The target was a fungal deoxyuridine 5'-triphosphate nucleotidohydrolase.

Target sequence: MKQNDTDPGLRIRLLTDQARLPQRATANAAGYDLYAARDVQIPTMEQRLIPTDIAIEMPPGVYGRIAPRSGLAARHALMVQAGVIDADYRGNIQVLLFNLGRQNVTLRAGERIAQLILECCKTPTVVVASQLSISDRNTNGWGSTGTATLQNKTHAAGEHPARQSA

Starting minibinder sequence: MEEELLAAHMKYSRISTRIEKNYQARLIAIILAGRAQGKDVLDPGVVAQLDKVDGEYDRLSARNNERKAQALAAVREKYA

Backbone model:
Amino acid sequence: MKQNDTDPGLRIRLLTDQARLPQRATANAAGYDLYAARDVQIPTMEQRLIPTDIAIEMPPGVYGRIAPRSGLAARHALMVQAGVIDADYRGNIQVLLFNLGRQNVTLRAGERIAQLILECCKTPTVVVASQLSISDRNTNGWGSTGTATLQNKTHAAGEHPARQSA
Amino acid sequence: MEEELLAAHMKYSRISTRIEKNYQARLIAIILAGRAQGKDVLDPGVVAQLDKVDGEYDRLSARNNERKAQALAAVREKYA
């Protein structure tokens, strides 16, 4: 039996009684709404970390991305700074908001301030390679070994895949 | 099958990121243009522009998610 055949889903720990469970607003929503757990004042041209008072455990093979939510953030001139939530992070999820407006903003506990999007990823082992393969897009600004020079006009120099010495 | 599902997830994640970047760039441009004119986000003209951008963001995001669901379903049907 595979580990987690009972699919754990997106597991949530509510860290305080002010936390709100992340929810998708509609069946077609891209992510799960995140809510401010506390009133926070964000002065003009400053940024603040807004706690959600949730901790999460994501299913295998994904990471979390904090993404903007339309509505109140846009109307208050608040920018969501995108962030990655690694699969092993168990701390309080916080959303960084920057106030581009001309007035100080008071966010209230319970307001939706961002969304959490789960995205699939691969995490292969890192290995050192002396050369990289040639690709269709091959960005010859630098060819193989960094030997690119003013010879980029030909684009043939330095990236020969048949060179075993490389 | 698992490789095709992953490829679909990654394709639509890239599109989602592009939609998000465009959205935030447009928000920034609108807000900063308003500030340069002495206006803030409560100005009716600025609000109208932000609402339009919000609507486009919501529409594009929903369409992307729908297309993702269709692509995943098609992969699963292929192996059903």

All structures and binding changes described here were computed, not measured, and reflect how a structure prediction model judged each variant's interface.

## Design 1: L6→A and G38→P

According to the structural model, L6→A with G38→P greatly decreased binding relative to the starting design. Binder L6, in helix 1, had rested against target K122, while G38, in the binder's loop, had only grazed target R102. The variant could not be placed reliably on the target. Alanine may have given up useful packing, or proline may have strained the loop, but the two effects were not separated. Neither replacement was kept.

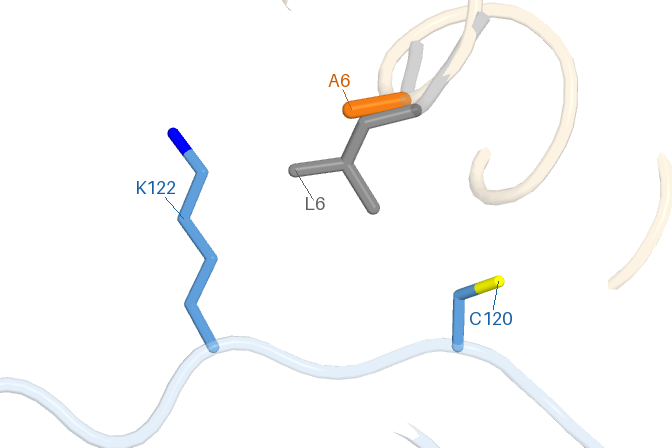
L6→A near target C120 and K122, with the variant overlaid on the earlier design's pose, the old side chain gray, the new one orange and target residues blue. Each close-up shows one of several predicted models, with close polar atoms joined by dashes; the text counts only contacts that most of the models share.

## Design 2: L42→I and D54→H

L42→I with D54→H was expected to weaken binding, and both were dropped. Binder D54, in helix 2, had lain against target S70 and hydrogen-bonded to the backbone of G71. Histidine still touched S70 and reached target A73 and A74, but its hydrogen bond went to the A74 backbone instead. In the binder's loop, I42 lost leucine's faint contact with target Q103. The target's S70–G71 loop may suit a small acidic partner, although either replacement could have caused the decline.

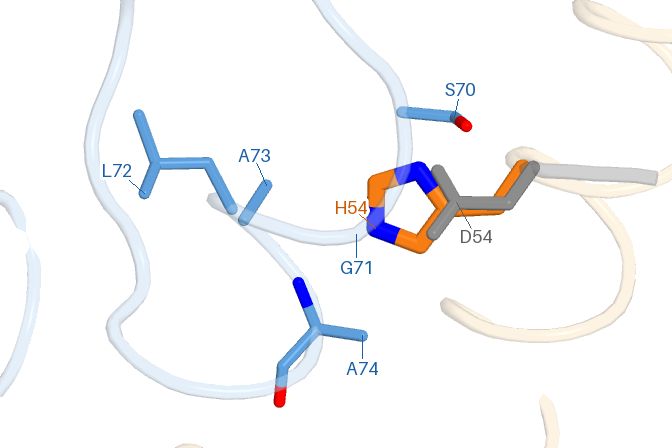
D54→H beside target S70, G71, A73 and A74.

## Design 3: L27→Y

When L27→Y was put into the binder, predicted affinity fell. Leucine, on helix 1, had made a hydrophobic contact with target M79. Tyrosine instead lay against target A73, A77 and L78 and hydrogen-bonded to the backbones of A73 and L78. Binder Q24 also lost its contact with M79. The new polar bonds apparently did not repay the lost packing around that methionine, and leucine was retained.

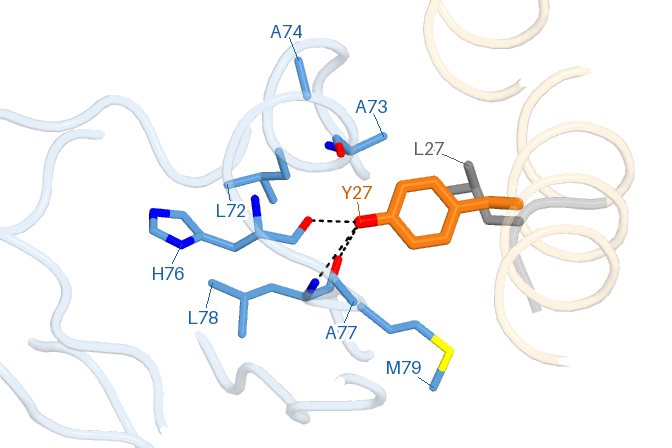
L27→Y among target A73, A77, L78 and M79.

## Design 4: M10→L

Modelled engagement of the target by the M10→L variant persisted essentially unchanged. Methionine, on helix 1, had only brushed target C120, and leucine brushed both C120 and K122. Exchanging one hydrophobic side chain for another probably mattered little at so loose a contact. The starting sequence remained the best design so far.

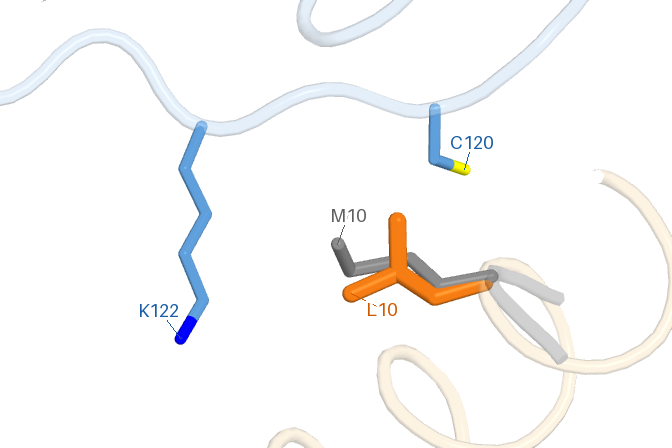
M10→L beside target C120 and K122.

## Design 5: I31→K and G38→Q

With I31→K and G38→Q, the binder was predicted to grip the target far worse. Binder I31 had sat against target A77 and L100, with G38 just within reach of target R102. No dependable bound arrangement emerged, so the new contacts were unknown. Burying a lysine charge in that nonpolar patch was a plausible cause, as was losing the flexible loop glycine. Both replacements were discarded.

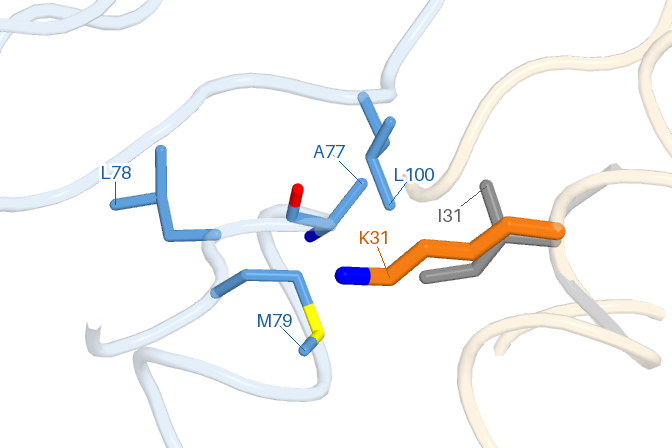
I31→K near target A77, L78, M79 and L100, with the variant overlaid on the earlier design's pose.

## Design 6: H9→R and E20→D

The binder with H9→R and E20→D was a stronger predicted hit than the best design so far, and both replacements were carried forward. Arginine lay against target C120, as histidine had. Aspartate preserved glutamate's salt bridge to target R65 and its contact with P68, but no longer reached A67. A shorter acid may hold that bridge with less loss of side-chain freedom. However, neither position gained a contact that explained the improvement, and neither was tested alone.

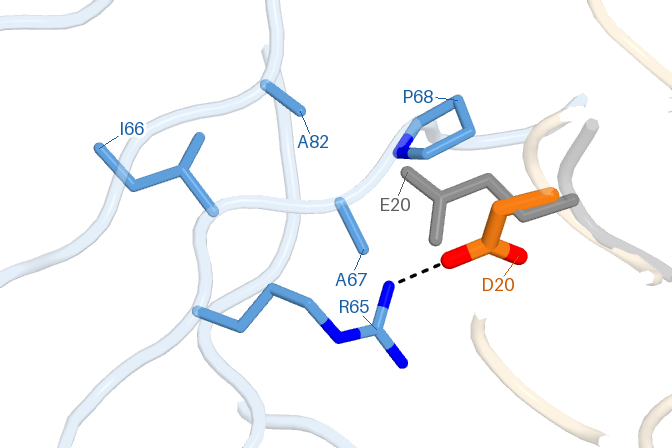
E20→D beside target R65, A67 and P68.

## Design 7: K21→V and D54→E

In the model, K21→V with D54→E sharply decreased binding, so neither was kept. Binder position 21 had no consistent target contact before or after. E54 retained aspartate's contacts with target S70 and G71 and added a hydrogen bond to the A74 backbone, while binder Y57 gained contact with S70. These gains did not account for the loss. Valine's poor helix propensity or glutamate's extra length could have contributed.

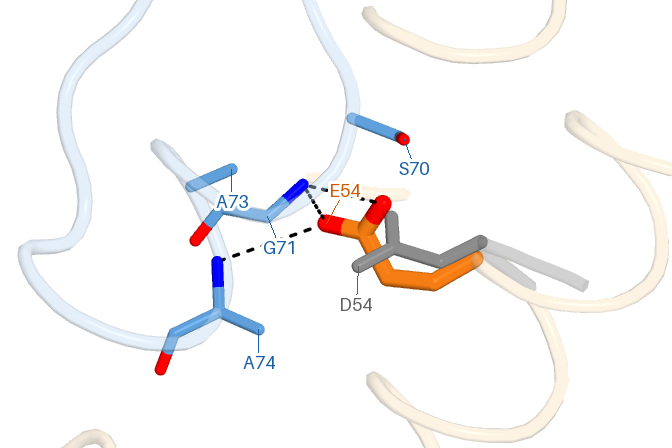
D54→E beside target S70, G71, A73 and A74.

## Design 8: Q24→W and D58→G

Q24→W with D58→G was expected to weaken binding severely. Binder Q24 had touched target P68 and hydrogen-bonded to the V80 backbone, and binder D58 had hydrogen-bonded to target S70. The model found no convincing placement for the variant. Tryptophan may have been too bulky for glutamine's site, while glycine removed a hydrogen-bonding side chain and may have loosened helix 2. The pair was set aside.

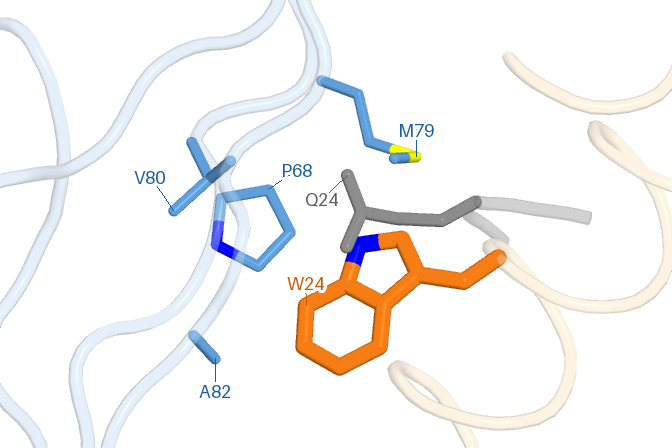
Q24→W near target P68, M79, V80 and A82.

## Design 9: T17→R

When T17→R went into the binder, computed affinity rose. Threonine, on helix 1, had hydrogen-bonded to target R65. Arginine lay along R65 instead and formed a salt bridge with target E119. Its length and positive charge probably let it use an acidic partner that threonine could not reach well. As the only replacement, it could be credited with the gain, and R17 joined R9 and D20 in the best design so far.

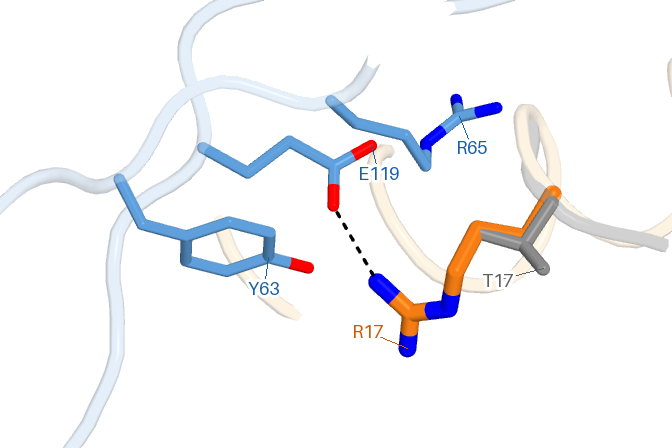
T17→R beside target Y63, R65 and E119.

## Design 10: L50→M

Predicted engagement of the target waned with L50→M, and leucine stayed. On helix 2, leucine had rested on target A74, whereas methionine spanned both A73 and A74. Elsewhere, binder D40 lost a hydrogen bond to the backbone of target R102. The longer, more flexible side chain may have shifted how this particular binder sat, at a cost to its loop.

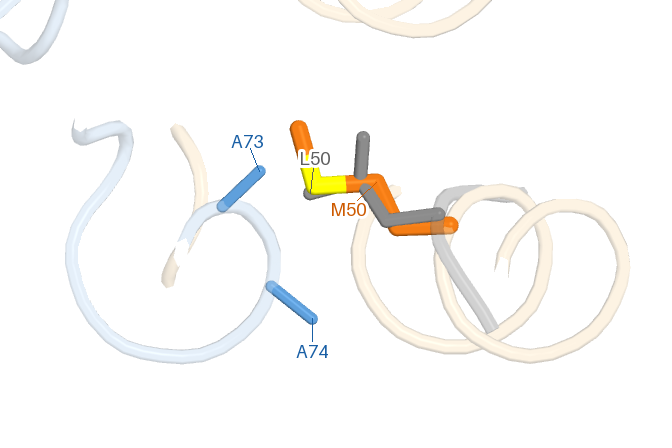
L50→M beside target A73 and A74.

## Design 11: L6→G and D54→V

With L6→G and D54→V, the binder's modelled grip was much worse, and neither was adopted. Glycine gave up leucine's contacts with target C120 and K122. Valine still touched target S70, but its nonpolar side chain could not hydrogen-bond to the G71 backbone. Binder D40 lost its bond to target R102 and binder Y57 its packing against target P68, although binder N65 gained target A29. Each replacement removed an interaction, so both may have contributed.

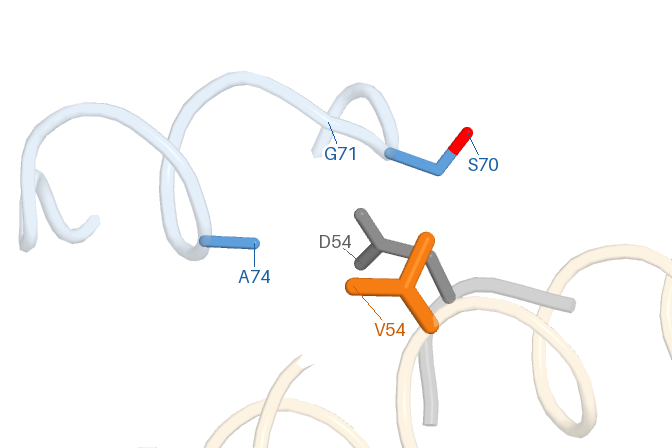
D54→V beside target S70, G71 and A74.

## Design 12: M10→R and L50→F

The binder with M10→R and L50→F was a far weaker predicted hit than the best design so far. Binder M10 had by then come to rest against target K122, and arginine put a like charge beside that lysine. F50 added target A73 to leucine's A74 contact. Meanwhile, binder I31 lost target A77, and target R102 lost both its packing with binder R35 and its backbone bond to binder D40. Charge repulsion and a ring too bulky for its site were both plausible causes. Neither replacement was kept.

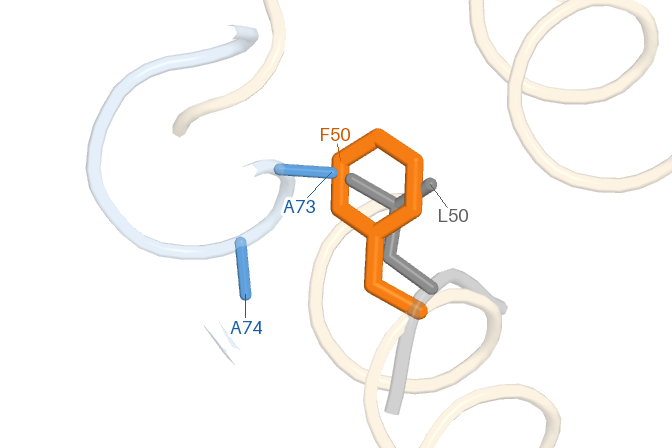
L50→F beside target A73 and A74.

## Design 13: Y57→I and D58→T

According to the model, Y57→I with D58→T greatly decreased binding. Binder Y57 had lain against target P68 and hydrogen-bonded to its backbone and to Q115, whereas isoleucine made no lasting contact. Threonine reduced aspartate's hydrogen bond with target S70 to a glancing touch, and binder D40 lost its bond to target R102. The two β-branched residues probably lacked the reach and polar geometry to hold helix 2 against the target's loop, and both were dropped.

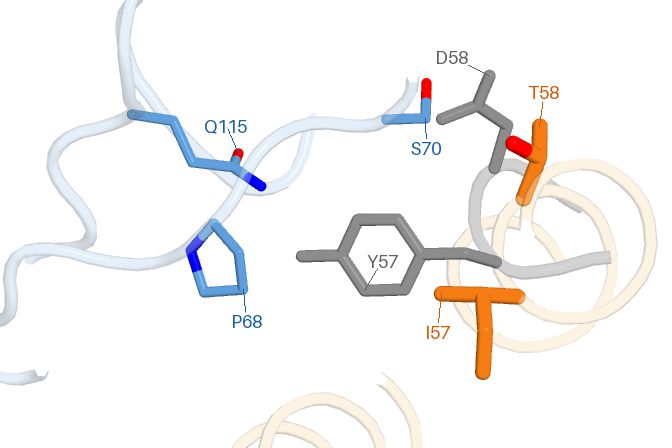
Y57→I and D58→T near target P68, S70 and Q115.

## Design 14: R9→M and I31→W

R9→M with I31→W was expected to weaken binding greatly, and was not carried forward. M9 kept arginine's contact with target C120. W31 kept target L100 but left A77 for A73 and M79. Binder L27 lost M79, and binder R35 lost its bond to the target G101 backbone and its packing against R102. This suggested that the large indole displaced its neighbours, although removing the charge at position 9 may also have mattered.

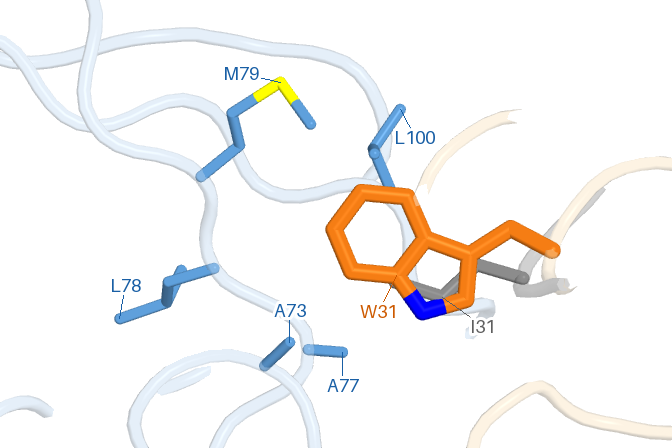
I31→W among target A73, A77, M79 and L100.

## Design 15: L6→F and V47→R

When L6→F and V47→R were introduced, predicted affinity rose, and both entered the best design so far. Phenylalanine met target C120 and K122 as leucine had, but offered a broader surface. On helix 2, valine had scarcely reached target A74, whereas arginine hydrogen-bonded to its backbone. Binder M10 gained target C120 and binder N65 gained target A29, while binder Y57 lost its packing against target P68. The benefit could have come from aromatic packing, the new hydrogen bond or both.

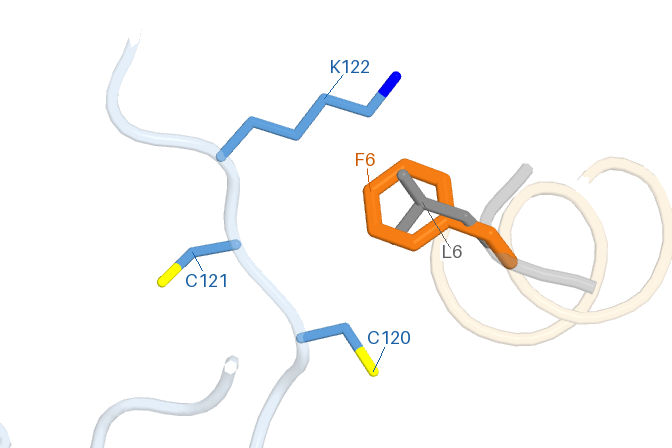
L6→F beside target C120, C121 and K122.

## Design 16: F6→L and R17→T

Computed engagement waned with F6→L and R17→T, which restored two starting residues. Leucine still touched target C120 and K122, but threonine only skimmed target R65 and E119, losing the salt bridge. Binder M10 and N65 also let go of target C120 and A29, respectively. The result agreed with the benefit of R17 in design 9 but did not isolate the contribution of F6. Both F6 and R17 were retained.

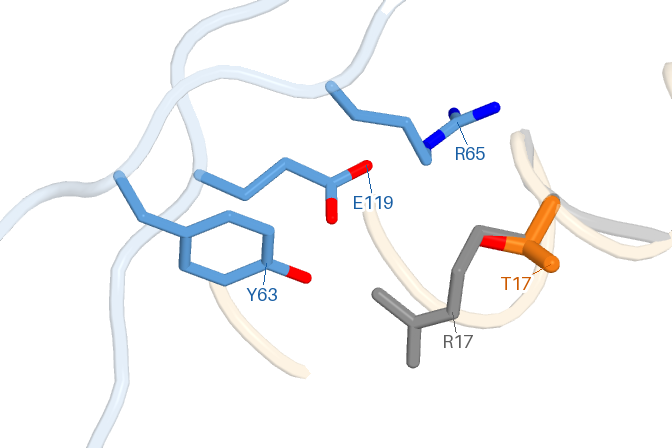
R17→T beside target Y63, R65 and E119.

## Design 17: L50→M

With L50→M, now alongside F6 and R47, the binder was predicted to grip the target about the same. Methionine again added target A73 to the A74 contact, but unlike in design 10, nothing was lost elsewhere. Its cost therefore seemed to depend on the surrounding sequence. The extra contact helped in neither setting, and leucine stayed.

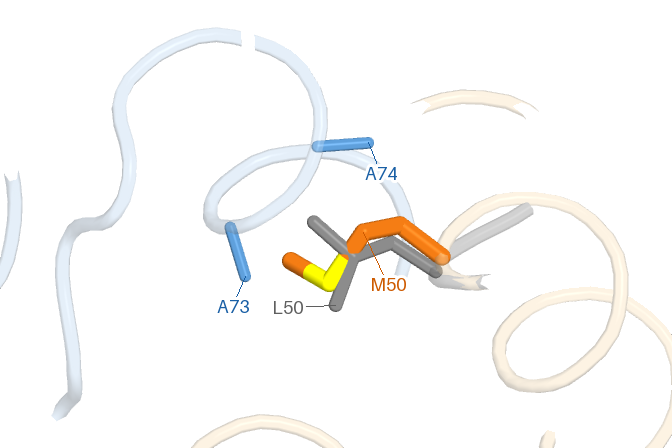
L50→M next to target A73 and A74.

## The final design and what the predictions favored

Design 15 was the best overall, with far better predicted binding than the start and a confidently modelled interface. It carried L6→F, H9→R, T17→R, E20→D and V47→R.

Final sequence: MEEELFAARMKYSRISRRIDKNYQARLIAIILAGRAQGKDVLDPGVRAQLDKVDGEYDRLSARNNERKAQALAAVREKYA

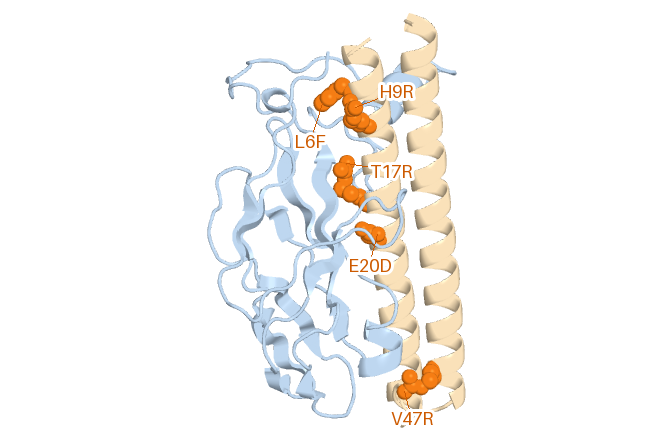
The whole final complex, with the target pale blue, the binder pale orange and side chains that differ from the start as orange spheres.

On helix 1, the predictions favored complementary charges: arginine at 17 for target E119, the only gain traced to a single replacement, and an acid at 20 for target R65. They also favored hydrophobic side chains at binder 6 and 10 near target C120 and K122, and medium-sized aliphatic ones at binder 27 and 31 for target A77, M79 and L100. Binder Q24 hydrogen-bonded to the target backbone at V80, as did binder R35, which was never varied, at L100 and G101.

On helix 2, the favored arrangement placed R47 and L50 against target A74, with D54, Y57 and D58 hydrogen-bonding to target G71, P68 and S70, respectively. Every design that replaced D54 fared worse, though each carried a second replacement.

The predictions disfavored aromatic rings at binder 27, 31 and 50, positive charge at 10 and 31, very small residues at 6, and the loss of G38 or the polar anchors. Most of these cautions came from paired replacements and remained tentative. Extra contacts alone were a poor guide, particularly when existing ones were lost elsewhere.